# Designing a minibinder against an MgtE intracellular N domain-containing protein

Target, an MgtE intracellular N domain-containing protein from Microbacteriaceae: MAGKYDLDVTTLGELLDDPQAREIIVEIVPELPDHPMIGMVKGMPANTVLAMAAGQLPADTAALLKERITAL

Starting minibinder, 87 residues: SEEEREERQDLAFALLYARGPASFEEVERLKREVEERGIRDPEEALEYALRRIPMSEEERRRFREEFRELDRFLREVYRRRREARAQ

The predicted pose of the binder on its target:
Amino acid sequence: MAGKYDLDVTTLGELLDDPQAREIIVEIVPELPDHPMIGMVKGMPANTVLAMAAGQLPADTAALLKERITAL
Amino acid sequence: SEEEREERQDLAFALLYARGPASFEEVERLKREVEERGIRDPEEALEYALRRIPMSEEERRRFREEFRELDRFLREVYRRRREARAQ
């Protein structure tokens, strides 16, 4: 079944406000909620944030995060 | 809207931090300078910052291109949100 989030639209901030999505994010990228840039990117669609992070976040990690969030 | 303009402007500075040689502190300083100068157009704000960070012209072209691509995604999201509210 399709998950409750569309990462082309759902913002990073919305994911961080959902306990289930937040738990997944902290498990996979534990430094993200306290990242200095978090205030600048919270309002952006999650897929936009992932595209910007492509050079800094391993592709396997990004794919896993995306897989886990979309399964909700 | 003003919120959308601010988000598009924040995209430009987040991109410069994520992909370029600028430190977070430099990005924040440039953002304040843009505000002080009254620059309110996100593309103009990007150009202001690109002129002040040492980089090659090829790197500047890459930033402009990537910003336009990411900005197009944001503007499409805003369009979809407005359509959803109108129904």
């Amino acid at each position: 079944m399709a998950g409750k989030y569309d990462l082309d639209v759902t913002t990073l901030g919305e994911l961080l406000d959902d306990p289930q999505a937040r738990e997944i994010i902290v498990e996979i990228v534990p430094e993200l909620p306290d990242h200095p840039m978090i205030g600048m990117v919270k309002g952006m669609p999650a897929n936009t944030v992932l595209a910007m992070a492509a050079g800094q976040l391993p592709a396997d990690t990004a794919a896993l995060l995306k897989e886990r969030i979309t399964a909700l | 809207s003003e919120e959308e303009r601010e988000e598009r402007q924040d995209l430009a500075f987040a991109l410069l931090y994520a992909r370029g040689p600028a430190s977070f502190e430099e990005v924040e300083r440039l953002k304040r300078e843009v505000e002080e100068r009254g620059i309110r157009d996100p593309e103009e704000a990007l150009e202001y910052a690109l002129r002040r960070i040492p980089m090659s012209e090829e790197e500047r072209r890459r930033f402009r291109e990537e910003f336009r691509e990411l900005d197009r995604f944001l503007r499409e999201v805003y369009r979809r949100r407005r359509e959803a509210r109108a129904q």

The target site is rich in methionine (M37, M40, M44 and M52), with P36, G43 and P45 in loops alongside. It also includes the target's V9 and its acidic D6, D8 and E14.

All structures and binding changes here are computed predictions, not measurements. Each round mutates the running best, initially the starting design. Residues belong to the binder unless marked as the target's.

## Round 1

The starting design has no reliable docked position, so its contacts are unknown. What is the predicted binding consequence of E to I at position 7, Y to V at 17 and E to R at 69?

Result: A large improvement, giving a new running best. On helix 1, I7 rests against target G43 and V17 against target M37, while R69 makes no lasting contact. Nonpolar packing may help, but no mutation is tested alone.

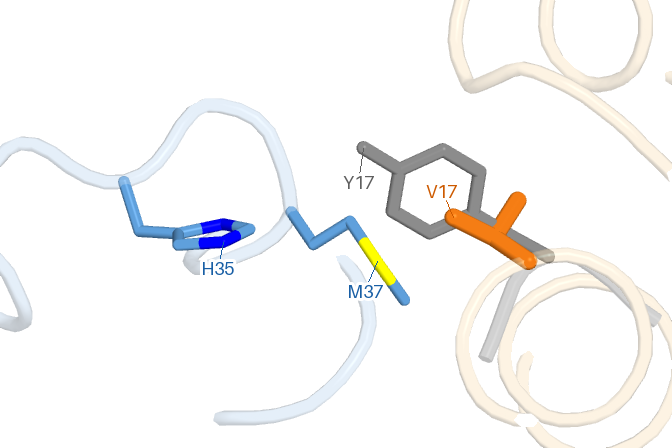
Y (gray) to V (orange) at position 17, with target H35 and M37 (blue). Throughout, dashed lines are the polar contacts of just the one model drawn; a bond that most other predictions lack is treated as absent in the text.

## Round 2

D10 touches target M40, and F24 covers target P36, M37 and M40. R81 bonds to target E14 and the backbone of target V9. Do D to S at position 10, F to D at 24 and R to Y at 81 tighten or loosen the modelled complex?

Result: They loosen it greatly, leaving no dependable placement. Losing aromatic packing and a salt bridge together is a plausible cause.

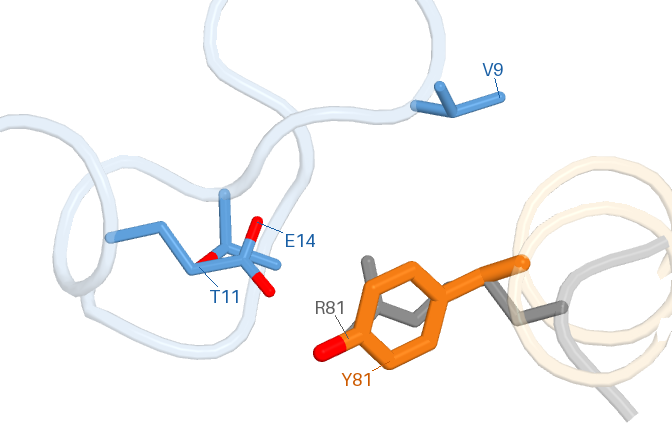
R to Y at position 81, overlaid on the earlier pose, with target V9, T11 and E14.

## Round 3

A18 and R19 lie against target M52, and V77 against target V9 and P45. Do A to S at position 18, R to W at 19 and V to W at 77 weaken the predicted interaction?

Result: Yes, severely, and the docking becomes uncertain. The bulky tryptophans may crowd the interface.

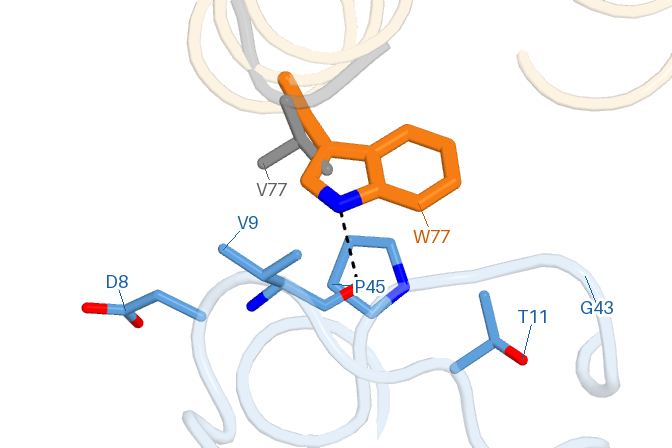
V to W at position 77, with target D8, V9 and P45.

## Round 4

D10 and A14 meet target M40, A14 also meets target M52, and V77 touches target V9 and P45. How does predicted binding respond to D to L at position 10, A to G at 14 and V to F at 77?

Result: It declines, with no clear binding position. Glycine may destabilize helix 1, and phenylalanine may be too large.

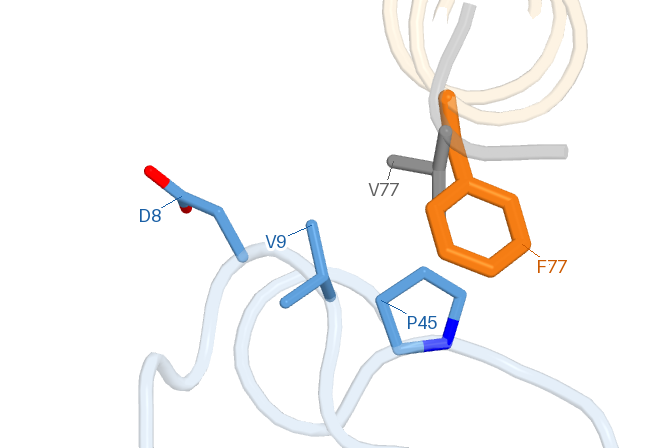
V to F at position 77, with target D8, V9 and P45.

## Round 5

R19, on helix 1, hydrogen-bonds to the backbone of target A51 and M52. Does R to E at position 19 tighten or loosen the computed complex?

Result: It loosens it. E19 finds no steady partner and V27 leaves target M40, although L15 gains packing against target M52. The likely reason is that glutamate cannot donate hydrogen bonds to backbone carbonyls as arginine does.

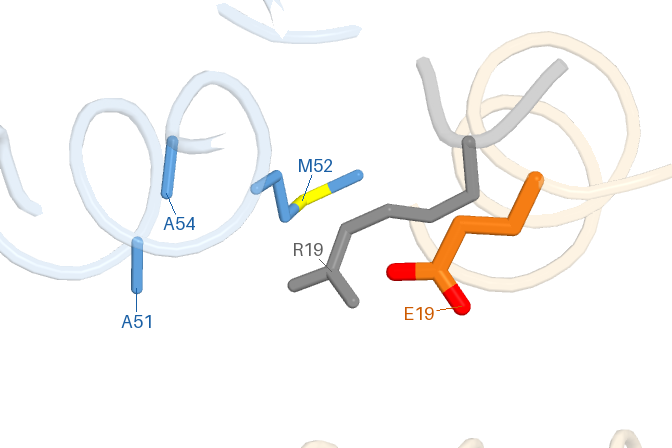
R to E at position 19, with target A51, M52 and A54.

## Round 6

I7 touches target G43, D10 target M40, and F24 target P36, M37 and M40. Do I to T at position 7, D to I at 10 and F to W at 24 weaken the modelled interaction?

Result: Yes, sharply, and no convincing arrangement emerges. The larger ring may fit poorly, though any of the mutations could be responsible.

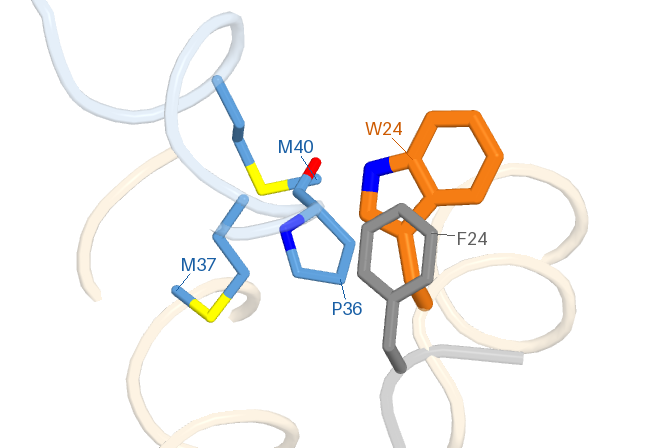
F to W at position 24, with target P36, M37 and M40.

## Round 7

F13 grazes target M40, A14 sits against target M40 and M52, and F24 spans target P36, M37 and M40. What is the predicted effect of F to L at position 13, A to G at 14 and F to S at 24?

Result: A decline. L13 and G14 only brush the target's methionines, S24 keeps just target P36, and Y78 loses its hydrogen bond to target G43. Smaller side chains probably leave this nonpolar patch underpacked.

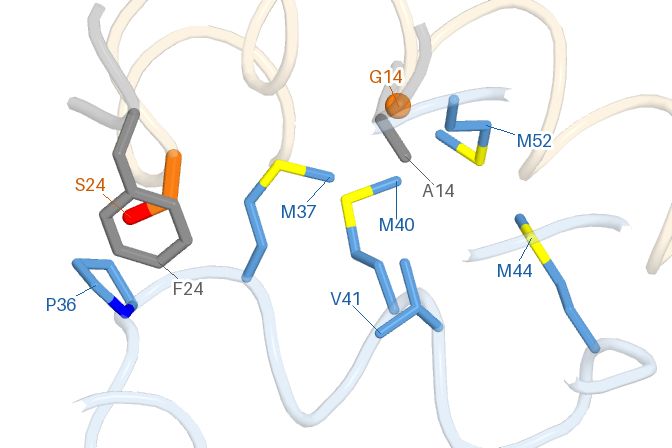
A to G at position 14 and F to S at 24, with target P36, M37, M40 and M52.

## Round 8

V77, on helix 4, nestles against target V9 and P45. Does V to K at position 77 tighten or loosen the modelled complex?

Result: It loosens it. K77 retains only target P45, and R81 loses its salt bridge to target E14. Lysine seems too long for this spot, and its charge may be costly to bury.

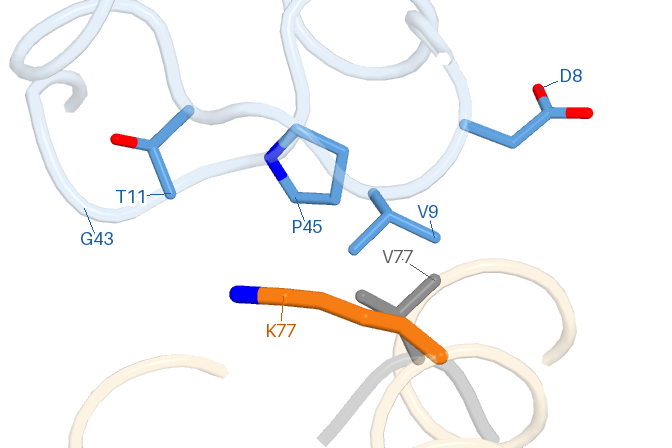
V to K at position 77, with target D8, V9 and P45.

## Round 9

D10 rests on target M40, which E28 skims, and L74 meets target P45. Do D to Q at position 10, E to W at 28 and L to I at 74 weaken the predicted interaction?

Result: Yes. Q10 makes only glancing contacts, W28 holds none, and I74 shifts to target T48. Y78's hydrogen bond disappears, suggesting that helix 4 sits less well.

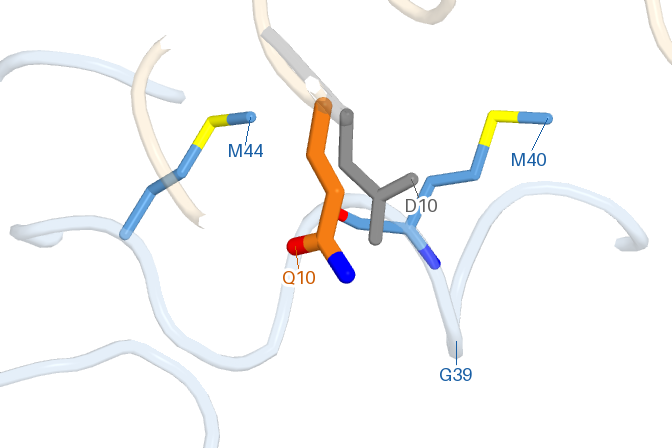
D to Q at position 10, with target G39, M40 and M44.

## Round 10

R81, on helix 4, forms a salt bridge with target E14 and a hydrogen bond to the backbone of target V9. What does R to Y at position 81 alone do to predicted binding?

Result: It causes a steep decline, and the binder no longer docks reliably. Tyrosine lacks the positive charge, so arginine's polar links probably act as an anchor.

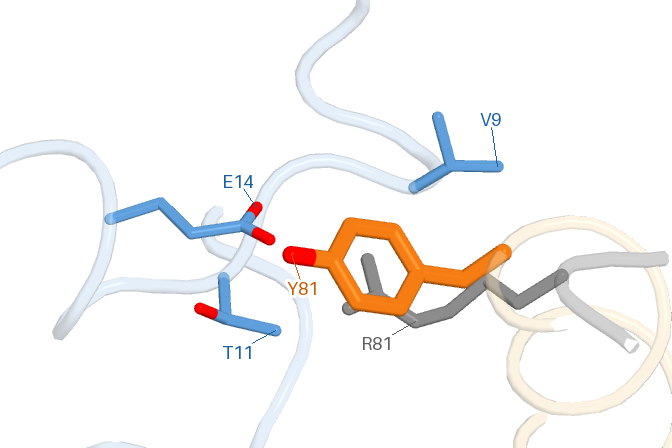
R to Y at position 81, superimposed on the earlier pose, with target V9, T11 and E14.

## Round 11

L15, on helix 1, lightly touches target M52. Does L to K at position 15 tighten or loosen the computed complex?

Result: It loosens it greatly, leaving the placement uncertain. So light a contact hardly explains this; a charge may be unwelcome beside methionine or may disturb the binder's own fold.

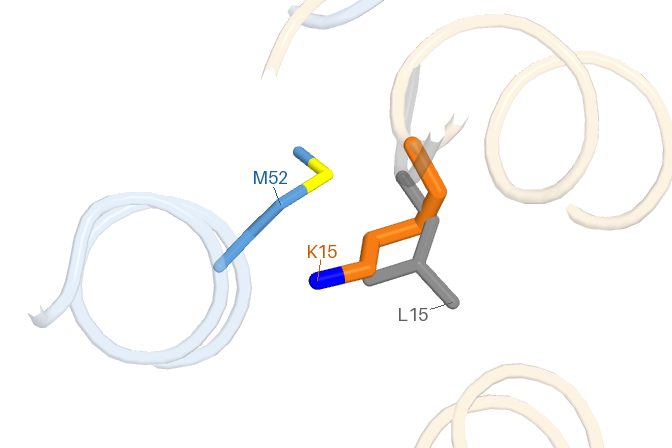
L to K at position 15, with target M52.

## Round 12

V77 still contacts target V9 and P45. Does V to N at position 77 weaken the modelled interaction?

Result: No, it is essentially unaffected, and the running best keeps valine. N77 touches target D8 and P45 and hydrogen-bonds to target T48, while R80 gains salt bridges to target D6 and D8. The cost of stripping water from these polar groups may cancel the gains.

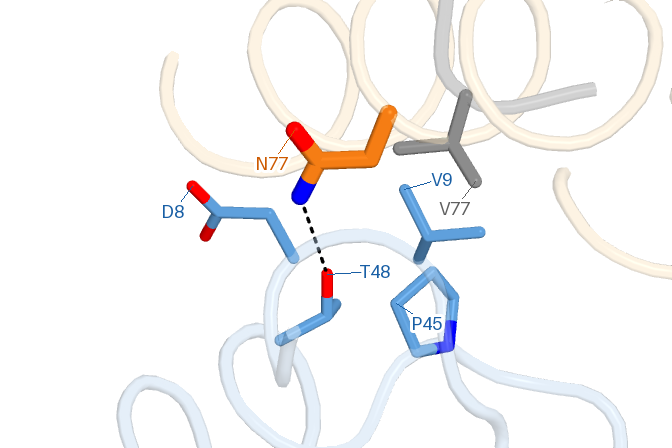
V to N at position 77, with target D8, V9, P45 and T48.

## Round 13

D10, on helix 1, leans on target M40. What is the predicted binding consequence of D to Y at position 10?

Result: Decline. Y10 packs against the same methionine, so the contacts do not explain the loss.

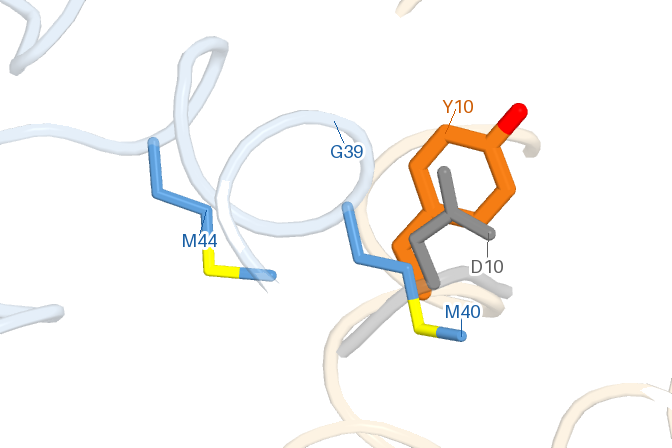
D to Y at position 10, with target G39, M40 and M44.

## Round 14

V77 lies against target V9 and P45. Does V to A at position 77 tighten or loosen the modelled complex?

Result: It tightens it greatly, and this variant becomes the running best. A77 touches only target P45, which L74 releases. I7 gains target M44, L15 settles against target M52, and R80 forms a salt bridge with target D6. A smaller side chain probably lets the whole binder seat better.

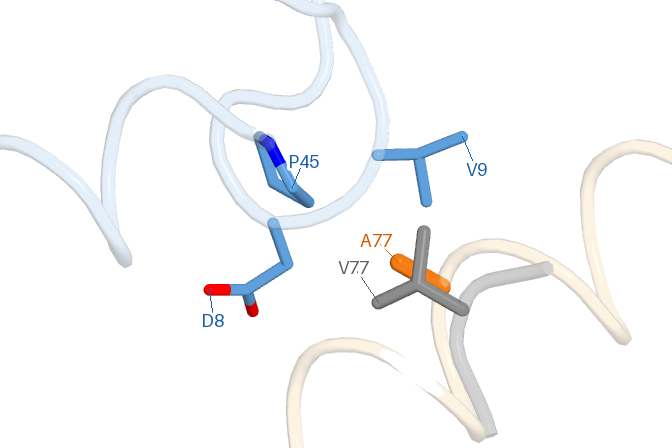
V to A at position 77, with target D8, V9 and P45.

## Round 15

I7 touches target G43 and M44, D10 target M40, and A77 target P45. Do I to Q at position 7, D to Y at 10 and A to M at 77 weaken the predicted interaction?

Result: Yes, greatly. Q7 hydrogen-bonds to the backbone of target M40 and M77 adds target V9 and T11, but L15's packing and Y78's hydrogen bond are lost. Bulk at 77 may shift the binder, and Y10 is already unfavorable alone.

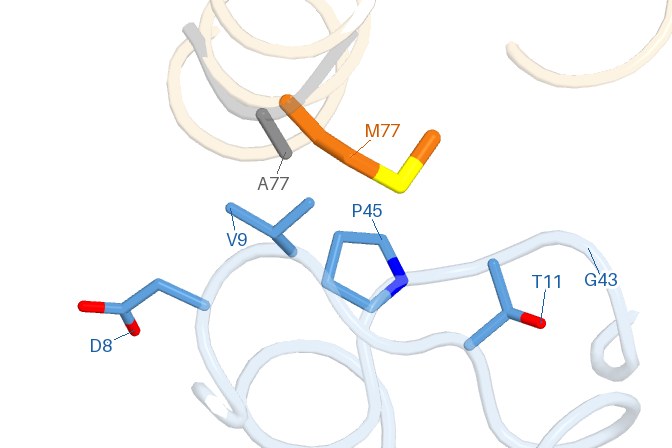
A to M at position 77, with target V9, T11 and P45.

## Round 16

L11 meets target M44, L15 meets target M52, and L74 brushes target M44 and P45. How does predicted binding respond to L to Y at position 11, L to I at 15 and L to Q at 74?

Result: It declines sharply. Y11 adds target M52 while I15 and Q74 keep the old contacts, but I7 loses target M44 and L70 loses target M52. The new shapes may displace neighboring side chains.

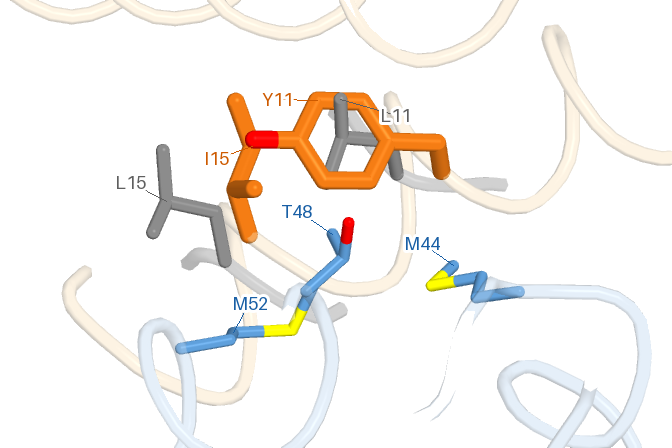
L to Y at position 11 and L to I at 15, with target M44, T48 and M52.

## Round 17

Q9 and F63 have no stable target contact, and F73 grazes target T48. Do Q to I at position 9, F to I at 63 and F to N at 73 tighten or loosen the computed complex?

Result: They tighten it and join the running best. None of the new residues holds the target steadily, and some methionine packing is lost, including F24 against target M40. The contacts leave this gain unexplained.

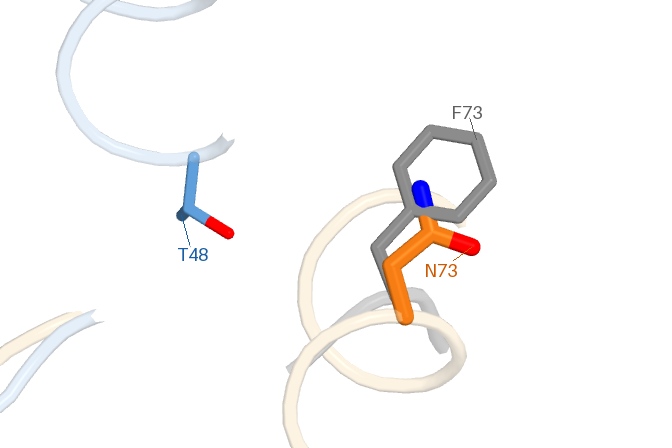
F to N at position 73, with target T48.

## Round 18

V17 touches target M37, while R19 hydrogen-bonds to the target backbone at A51 and M52, and Y78 does so at G43. Do V to W at position 17, R to M at 19 and Y to T at 78 weaken the modelled interaction?

Result: Yes, by a wide margin. W17 spreads over target H35, M37 and Q56, but M19 and T78 make no lasting contact. The added packing apparently cannot replace the backbone hydrogen bonds.

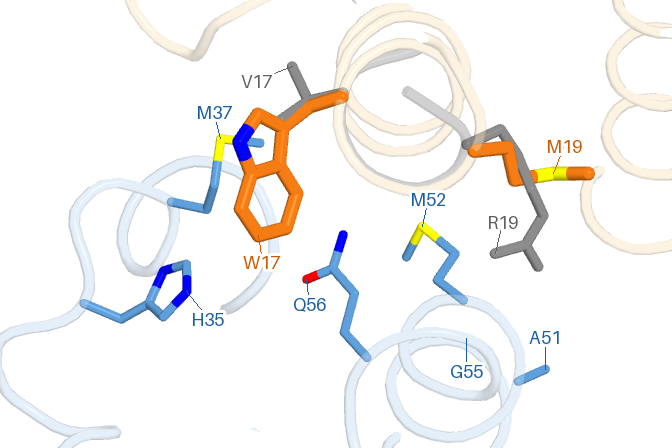
V to W at position 17 and R to M at 19, with target H35, M37, A51, M52 and Q56.

## What this target wants

The best design overall carries the mutations of rounds 1, 14 and 17 and is predicted to bind far better than the start, with a confidently modelled interface.

Final sequence: SEEEREIRIDLAFALLVARGPASFEEVERLKREVEERGIRDPEEALEYALRRIPMSEEERRRIREEFRRLDRNLREAYRRRREARAQ

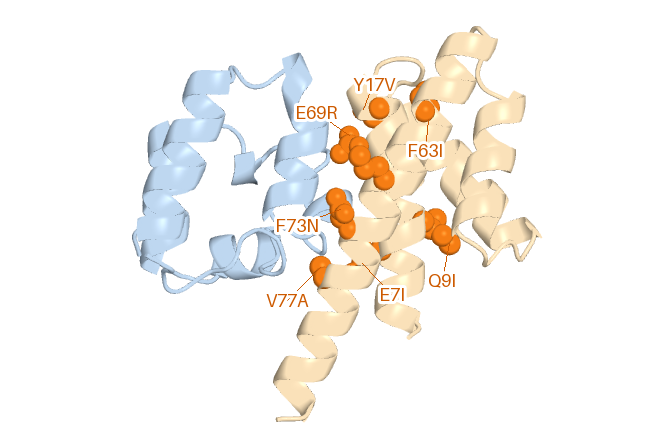
The final complex, with the target pale blue, the binder pale orange and side chains changed from the start as orange spheres.

The predictions favor a nonpolar face over the target's methionine patch: I7, L11, A14, L15, V17 and A18 on helix 1, with F24 on helix 2. Around it they favor hydrogen-bond donors that reach the target backbone (R19, Y78 and R81) and positive charges paired with acids (R80 with target D6, R81 with target E14). Position 77, against target P45, does best with a side chain as small as alanine.

Single mutations argue against lysine at 15 or 77, glutamate at 19, and tyrosine at 10 or 81. Combined mutations suggest, less firmly, avoiding glycine at 14, bulk at 77 and replacement of F24. Extra contacts alone do not ensure better predicted binding, especially when they come at the expense of backbone hydrogen bonds.